The target was a PilZ domain-containing protein from Candidatus Firestonebacteria, possibly just one domain of it. The site lay mainly on strands and loops, where exposed hydrophobic side chains sat among acidic and basic ones. All structures and binding effects here were computed and would need experiments to confirm them.

Target sequence: MFEKRRNSRVNTIVKVDIFNYFSGKFIANGYITDVSYGGMRVESNKHFGDEDDILLKFVLNNGQYFENIKGRIVRTGKESFTYFYAIKFIDVSLRDKIRLWFYSKKMAKSDLN

The starting antibody Fv: VH: EVKLLESGPGLVQPSQTLSLTCTVSGFSLSSSYVSWVRQPPGKGLEWIAAINSFGDSAYNSALKSRLSINRDTSKSQVFLKMNSLQTEDTAIYFCTRRGNYRKRDYWGPGTMVTVSS VL: DIQMTQSPPSLSASLGDKVTITCQASQDISNTVAWYQQKPGKAPRQLIRYANKLVLGTPSRFSGSGSGRDFSFSISNVASEDIASYYCLQDVRLYTFGAGTKLEIK

Numbering runs sequentially along each chain. Binder residues are marked VH or VL, and unmarked residues belong to the target.

## Step 1: VH Ser30Lys and VL Leu94Ala

VH Ser30 had no lasting target contact, and VL Leu94 only grazed Tyr21. Replacing both gave a large predicted loss against the starting design. The variant could not be placed reliably on the target, which such sparse contacts did not explain.

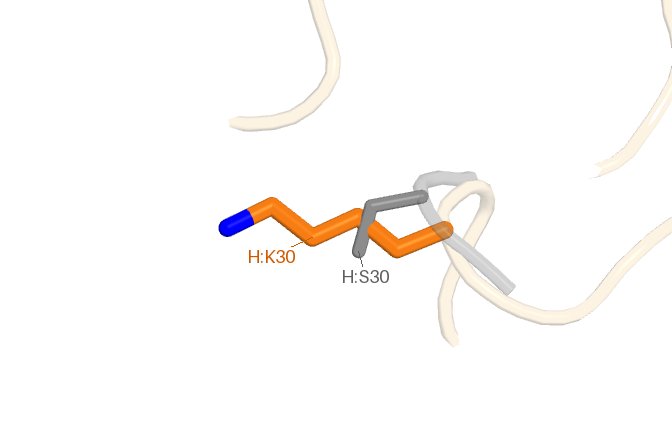
VH Ser30Lys is overlaid on the earlier pose, with the old side chain gray and the new one orange; target residues, blue in the close-ups, are too distant to appear. These views use one predicted model apiece and draw its polar contacts as dashes; some don't hold up in repeat predictions, and the text doesn't count them.

## Step 2: VH Asp56Tyr and VH Arg102Lys

VH Asp56 hydrogen-bonded to Asn20 and Ser23 and lay against Phe22, while VH Arg102 formed a salt bridge with Asp50. The variant was expected to be a much weaker binder and had no dependable pose. Tyrosine may have crowded a polar spot, but the substitutions were not separated.

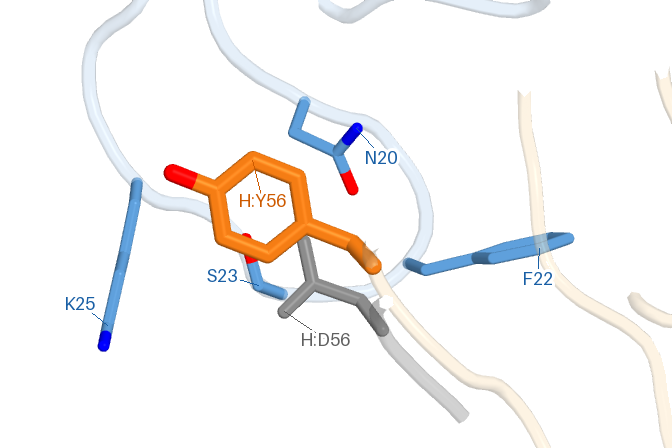
VH Asp56Tyr is shown with Asn20, Phe22, Ser23 and Lys25.

## Step 3: VH Asn52Tyr

VH Asn52, in CDR-H2, hydrogen-bonded to Asn20 and rested against Phe22. Tyrosine was predicted to destabilize the complex severely. No clear binding mode emerged, probably because the ring was too bulky here.

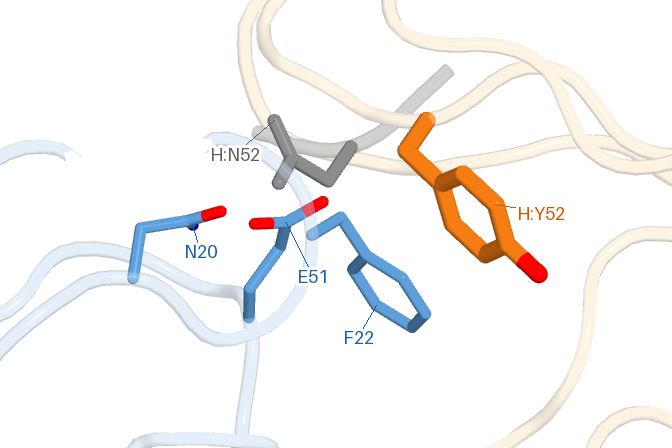
VH Asn52Tyr is shown with Asn20, Phe22 and Glu51.

## Step 4: VH Arg102Asp

This substitution reversed the CDR-H3 charge that paired with Asp50. Predicted binding was about unchanged, and the starting design was kept. The aspartate bridged to Arg75 instead, suggesting that either charge could find a partner.

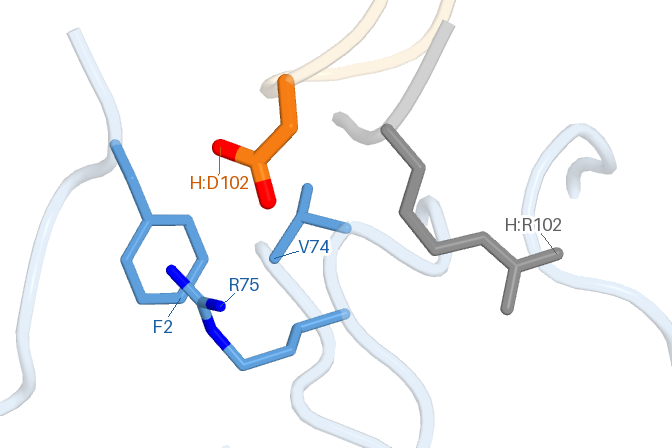
VH Arg102Asp is shown in the new pose with Phe2, Val74 and Arg75.

## Step 5: VH Ser57Thr and VH Asn100Asp

VH Ser57 brushed Phe22, and VH Asn100 brushed Asp50. The pair made a poorer predicted binder. The threonine stayed marginal, the aspartate lost touch with the target, and the VH Asn52 hydrogen bond and VH Arg102 salt bridge disappeared. Repulsion from the acidic loop around Asp50 may have contributed.

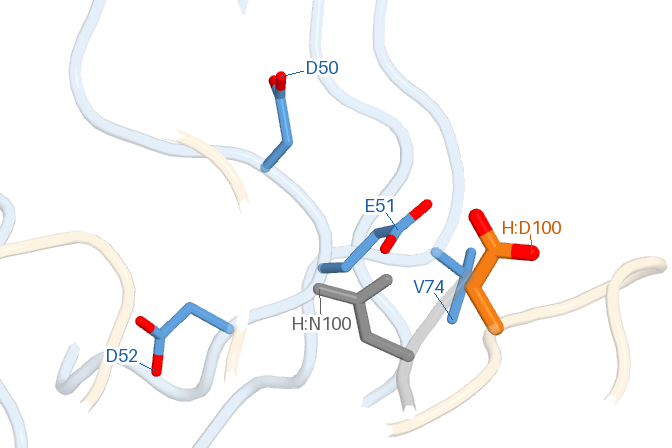
VH Asn100Asp is shown with Asp50, Glu51, Asp52 and Val74.

## Step 6: VH Arg98Lys and VH Tyr101Trp

VH Arg98 paired with Asp53 near the like-charged Arg72, and VH Tyr101 covered Ile73 and Val74. The variant was predicted to bind far more weakly. Lysine kept the salt bridge, while tryptophan shifted onto Val74, Arg75 and Thr76, and VH Arg102 lost Asp50. The larger ring may have displaced the loop, though lysine could also have been responsible.

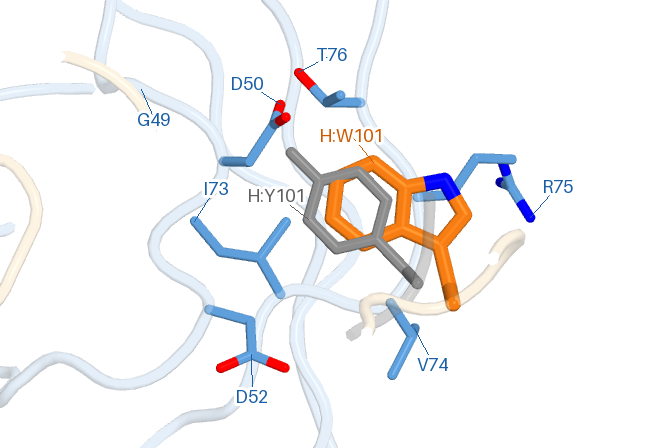
VH Tyr101Trp is shown with nearby residues including Ile73, Val74, Arg75 and Thr76.

## Step 7: VH Asn52Val and VL Tyr50Leu

VH Asn52 touched Asn20 and Phe22, and VL Tyr50 leaned on Lys88. A large predicted loss followed, with the pose left uncertain. Valine's side chain could not hydrogen-bond to Asn20, but losing the VL ring may also have mattered.

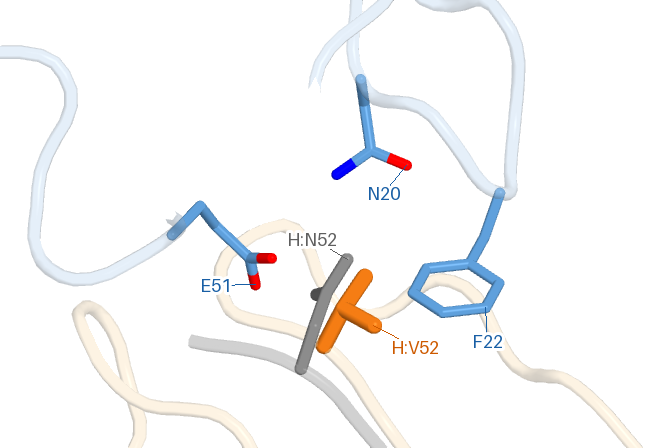
VH Asn52Val is shown with Asn20, Phe22 and Glu51.

## Step 8: VH Phe54Ile

VH Phe54 made hydrophobic contact with Ile27. With isoleucine, the design was expected to be a much weaker binder. The pose moved and the new side chain met Asn20 instead, suggesting that it lacked the reach or shape to cover Ile27.

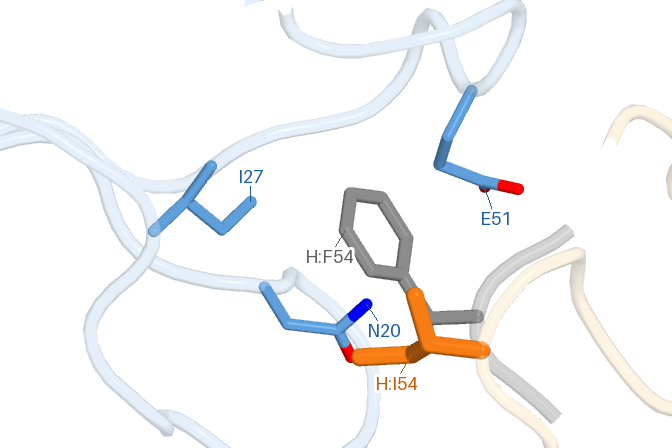
VH Phe54Ile is shown with Asn20, Ile27 and Glu51.

## Step 9: VH Ser31Arg and VH Ile51Asp

VH Ser31 lay at the edge of Asp50, and VH Ile51 at the edge of Phe22. The substitutions were predicted to destabilize the complex greatly. Arginine gained hydrogen bonds to His47 and, through the backbone, Asp50, while aspartate made no regular contact. VH position 51 usually faces inward, so a charge there may have disturbed CDR-H2.

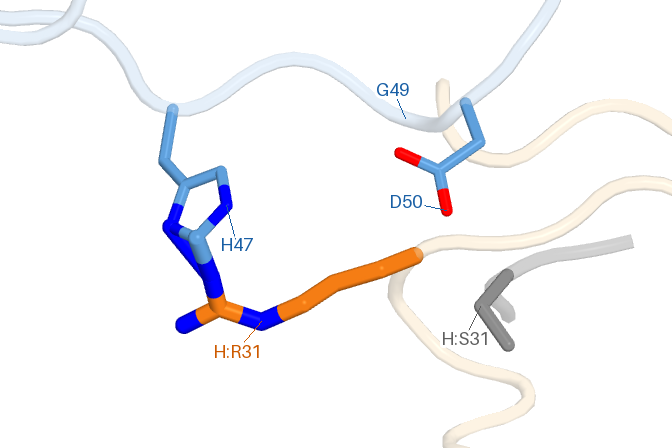
VH Ser31Arg is shown with His47, Gly49 and Asp50.

## Step 10: VH Phe54Tyr and VL Leu94Ile

VH Phe54 sat against Ile27, and VL Leu94 skimmed Tyr21. The result was a far poorer predicted binder with no trustworthy pose. Even conservative substitutions could be costly, although it was unclear whether the added hydroxyl or the altered branching mattered more.

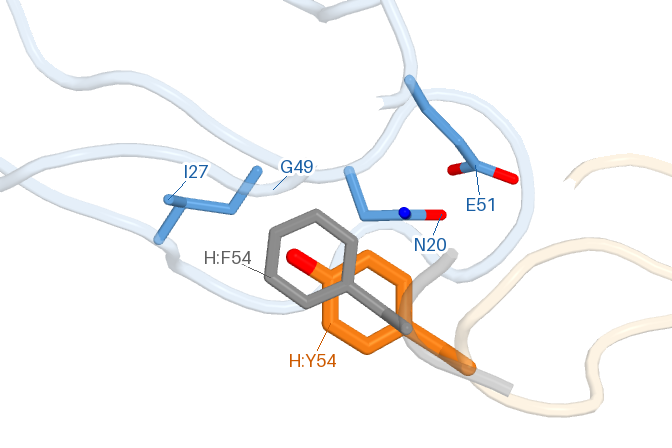
VH Phe54Tyr is shown with Asn20, Ile27, Gly49 and Glu51.

## Step 11: VL Asn31Asp and VL Thr32Ile

In CDR-L1, VL Asn31 hydrogen-bonded to Lys88, while VL Thr32 only lightly touched Arg72, Lys88 and Ile90. The variant was predicted to bind more tightly and became the best design so far. Aspartate formed a salt bridge with Lys88, isoleucine nestled against Lys88 and Ile90, and VL Leu94 reached Phe22. Lysine offers both a charged tip and a hydrocarbon stem, and the pair plausibly used both.

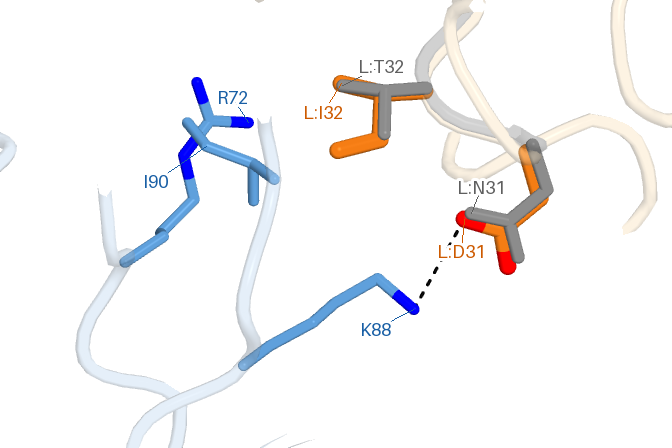
VL Asn31Asp and VL Thr32Ile are shown with Arg72, Lys88 and Ile90.

## Step 12: VH Asn52Asp

VH Asn52 still bonded to Asn20 and touched Phe22, and now also the target's Asp52. Aspartate brought a predicted gain and was carried forward in the best design so far. It kept these contacts, despite placing a like charge near the target's Asp52. Unlike tyrosine or valine, it preserved asparagine's shape and could accept a hydrogen bond, perhaps a stronger one, but the contacts alone did not explain the gain.

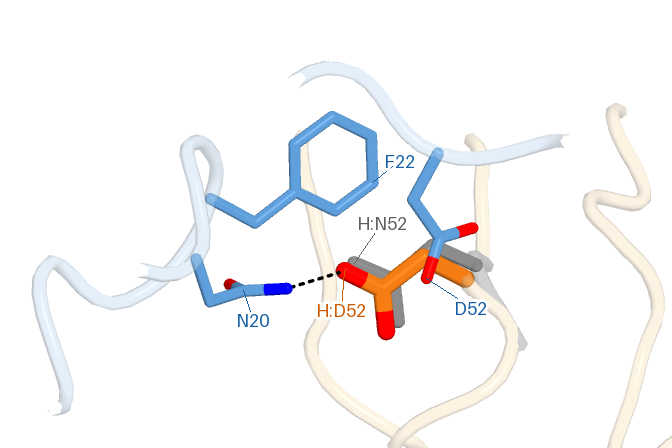
VH Asn52Asp is shown with the target's Asn20, Phe22 and Asp52.

## Step 13: VL Asp91Ser

VL Asp91 held Arg72 through a salt bridge and a backbone hydrogen bond. Serine left predicted binding essentially level and was not adopted. It kept the backbone bond and replaced the bridge with a hydrogen bond, while some VH contacts moved from Glu51 to Asp50. A neutral polar partner apparently sufficed.

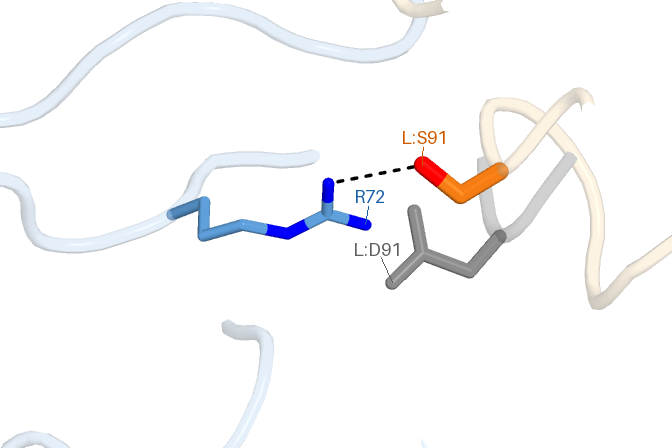
VL Asp91Ser is shown with Arg72.

## Step 14: VH Gly99His

VH Gly99 made only glancing contact with Glu51. The histidine variant was expected to be a weaker binder than the best design so far. Histidine found no stable partner, and contacts were lost from VH Asn100 to Asp50, VL Asp28 to Lys97 and VL Ile32 to Lys88. CDR-H3 may have needed glycine's small size or flexibility.

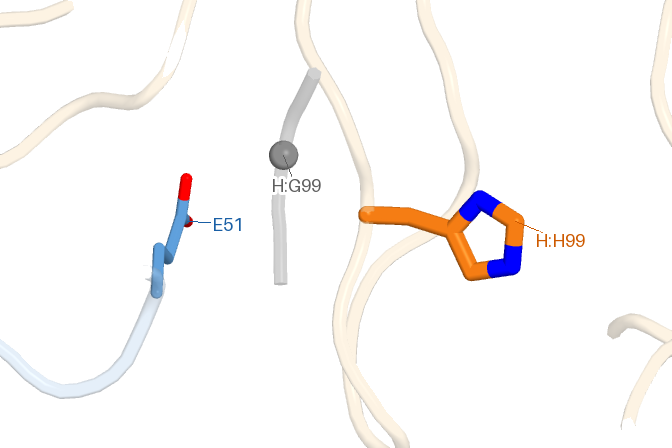
VH Gly99His is shown with Glu51.

## Step 15: VL Asp31Asn

This substitution restored the original asparagine where VL Asp31 bridged to Lys88. It produced a predicted loss. Asparagine now hardly reached the lysine, and because nothing else was substituted, the comparison supported a contribution from the negative charge itself.

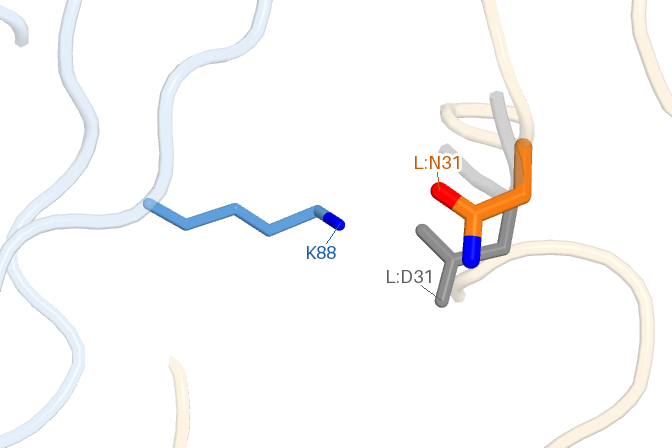
VL Asp31Asn is shown with Lys88.

## Step 16: VH Gly99Ile and VL Val92Ile

VH Gly99 skirted Glu51, while VL Val92 touched the target's Asp91 and made a backbone hydrogen bond to Lys70. The variant was predicted to bind more weakly. VL Ile92 kept those contacts and added Ile90, and VH Ile99 remained peripheral. The contacts lost in step 14 vanished again, pointing to glycine's replacement as a possible cause.

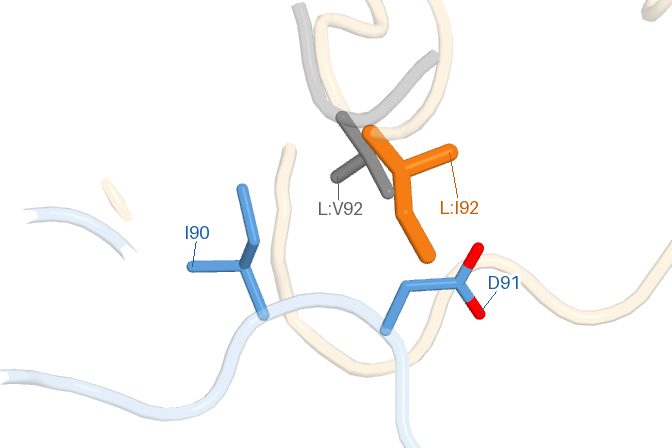
VL Val92Ile is shown with the target's Ile90 and Asp91.

## Step 17: VH Ser32Gln and VL Asp31Gly

VH Ser32 grazed Glu51, and VL Asp31 paired with Lys88. This was a much poorer predicted binder. Glutamine hydrogen-bonded to Asp50, but glycine left Lys88 without its salt bridge, and VH Tyr33 lost Glu51. The missing charge probably accounted for part of the loss, as in step 15.

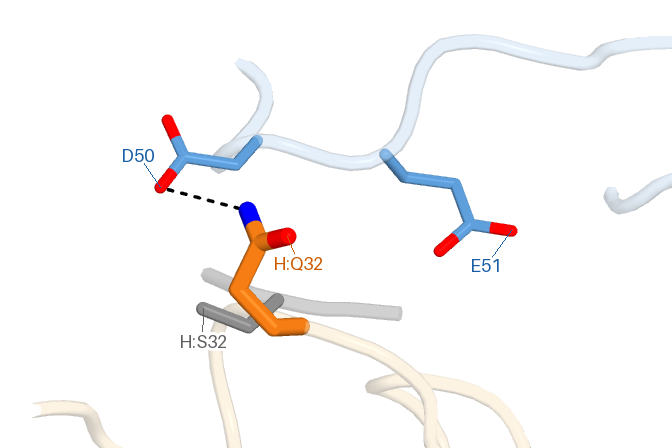
VH Ser32Gln is shown with Asp50 and Glu51.

## Step 18: VH Tyr101Asn and VL Arg93Thr

VH Tyr101 rested on Val74, and VL Arg93 lay along the target's Asp91 in a salt bridge. The substitutions were predicted to destabilize the complex markedly. Asparagine still touched Val74, but threonine only brushed Tyr21, Lys70 and Asp91. Either the smaller surface or the missing bridge could have been costly.

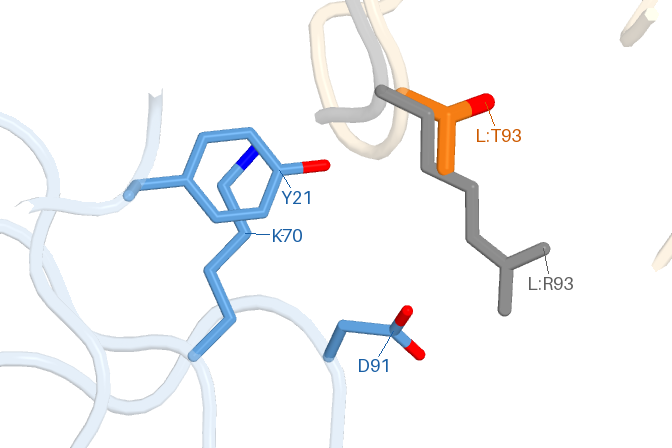
VL Arg93Thr is shown with the target's Tyr21, Lys70 and Asp91.

## What the predictions favored

The best design overall came from step 12 and carried VL Asn31Asp, VL Thr32Ile and VH Asn52Asp. It was expected to be a much stronger binder than the starting design, and its interface was modelled with confidence.

Final sequence: VH: EVKLLESGPGLVQPSQTLSLTCTVSGFSLSSSYVSWVRQPPGKGLEWIAAIDSFGDSAYNSALKSRLSINRDTSKSQVFLKMNSLQTEDTAIYFCTRRGNYRKRDYWGPGTMVTVSS VL: DIQMTQSPPSLSASLGDKVTITCQASQDISDIVAWYQQKPGKAPRQLIRYANKLVLGTPSRFSGSGSGRDFSFSISNVASEDIASYYCLQDVRLYTFGAGTKLEIK

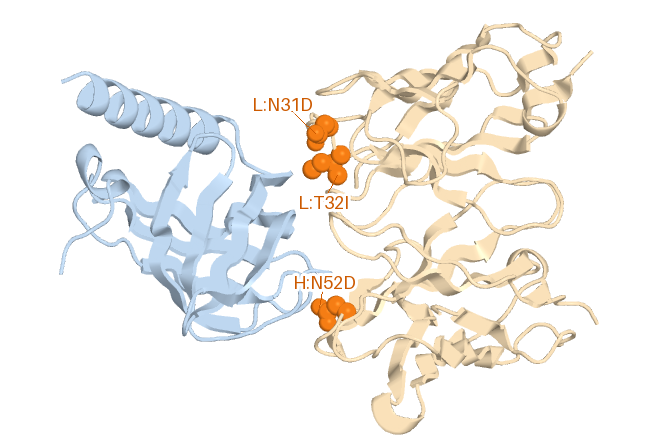
The final complex is shown with the target pale blue, the binder pale orange and the substituted side chains as orange spheres.

The predictions favored enclosing Phe22 with VH Tyr33, VH Ala50, VH Ala58 and VL Leu94. Beside it, they favored a small hydrogen-bonding residue at VH 52 for Asn20, preferably aspartate, and phenylalanine at VH 54 for Ile27. At Lys88, they favored an acid at VL 31, accompanied by a hydrophobic VL 32 that also reached Ile90.

The favored design retained VH Tyr101 on Val74 and salt bridges from VH Arg97 to Glu51, VH Arg98 to Asp53, VL Asp28 to Lys97 and VL Arg93 to the target's Asp91, though none was tested alone. VH 102 tolerated either charge, and VL 91 accepted serine.

The predictions argued against bulk at VH 52, replacing VH Phe54 or VH Gly99, and removing the charge at VL 31. New contacts alone were a poor guide, since several variants gained them and were still predicted to bind more weakly.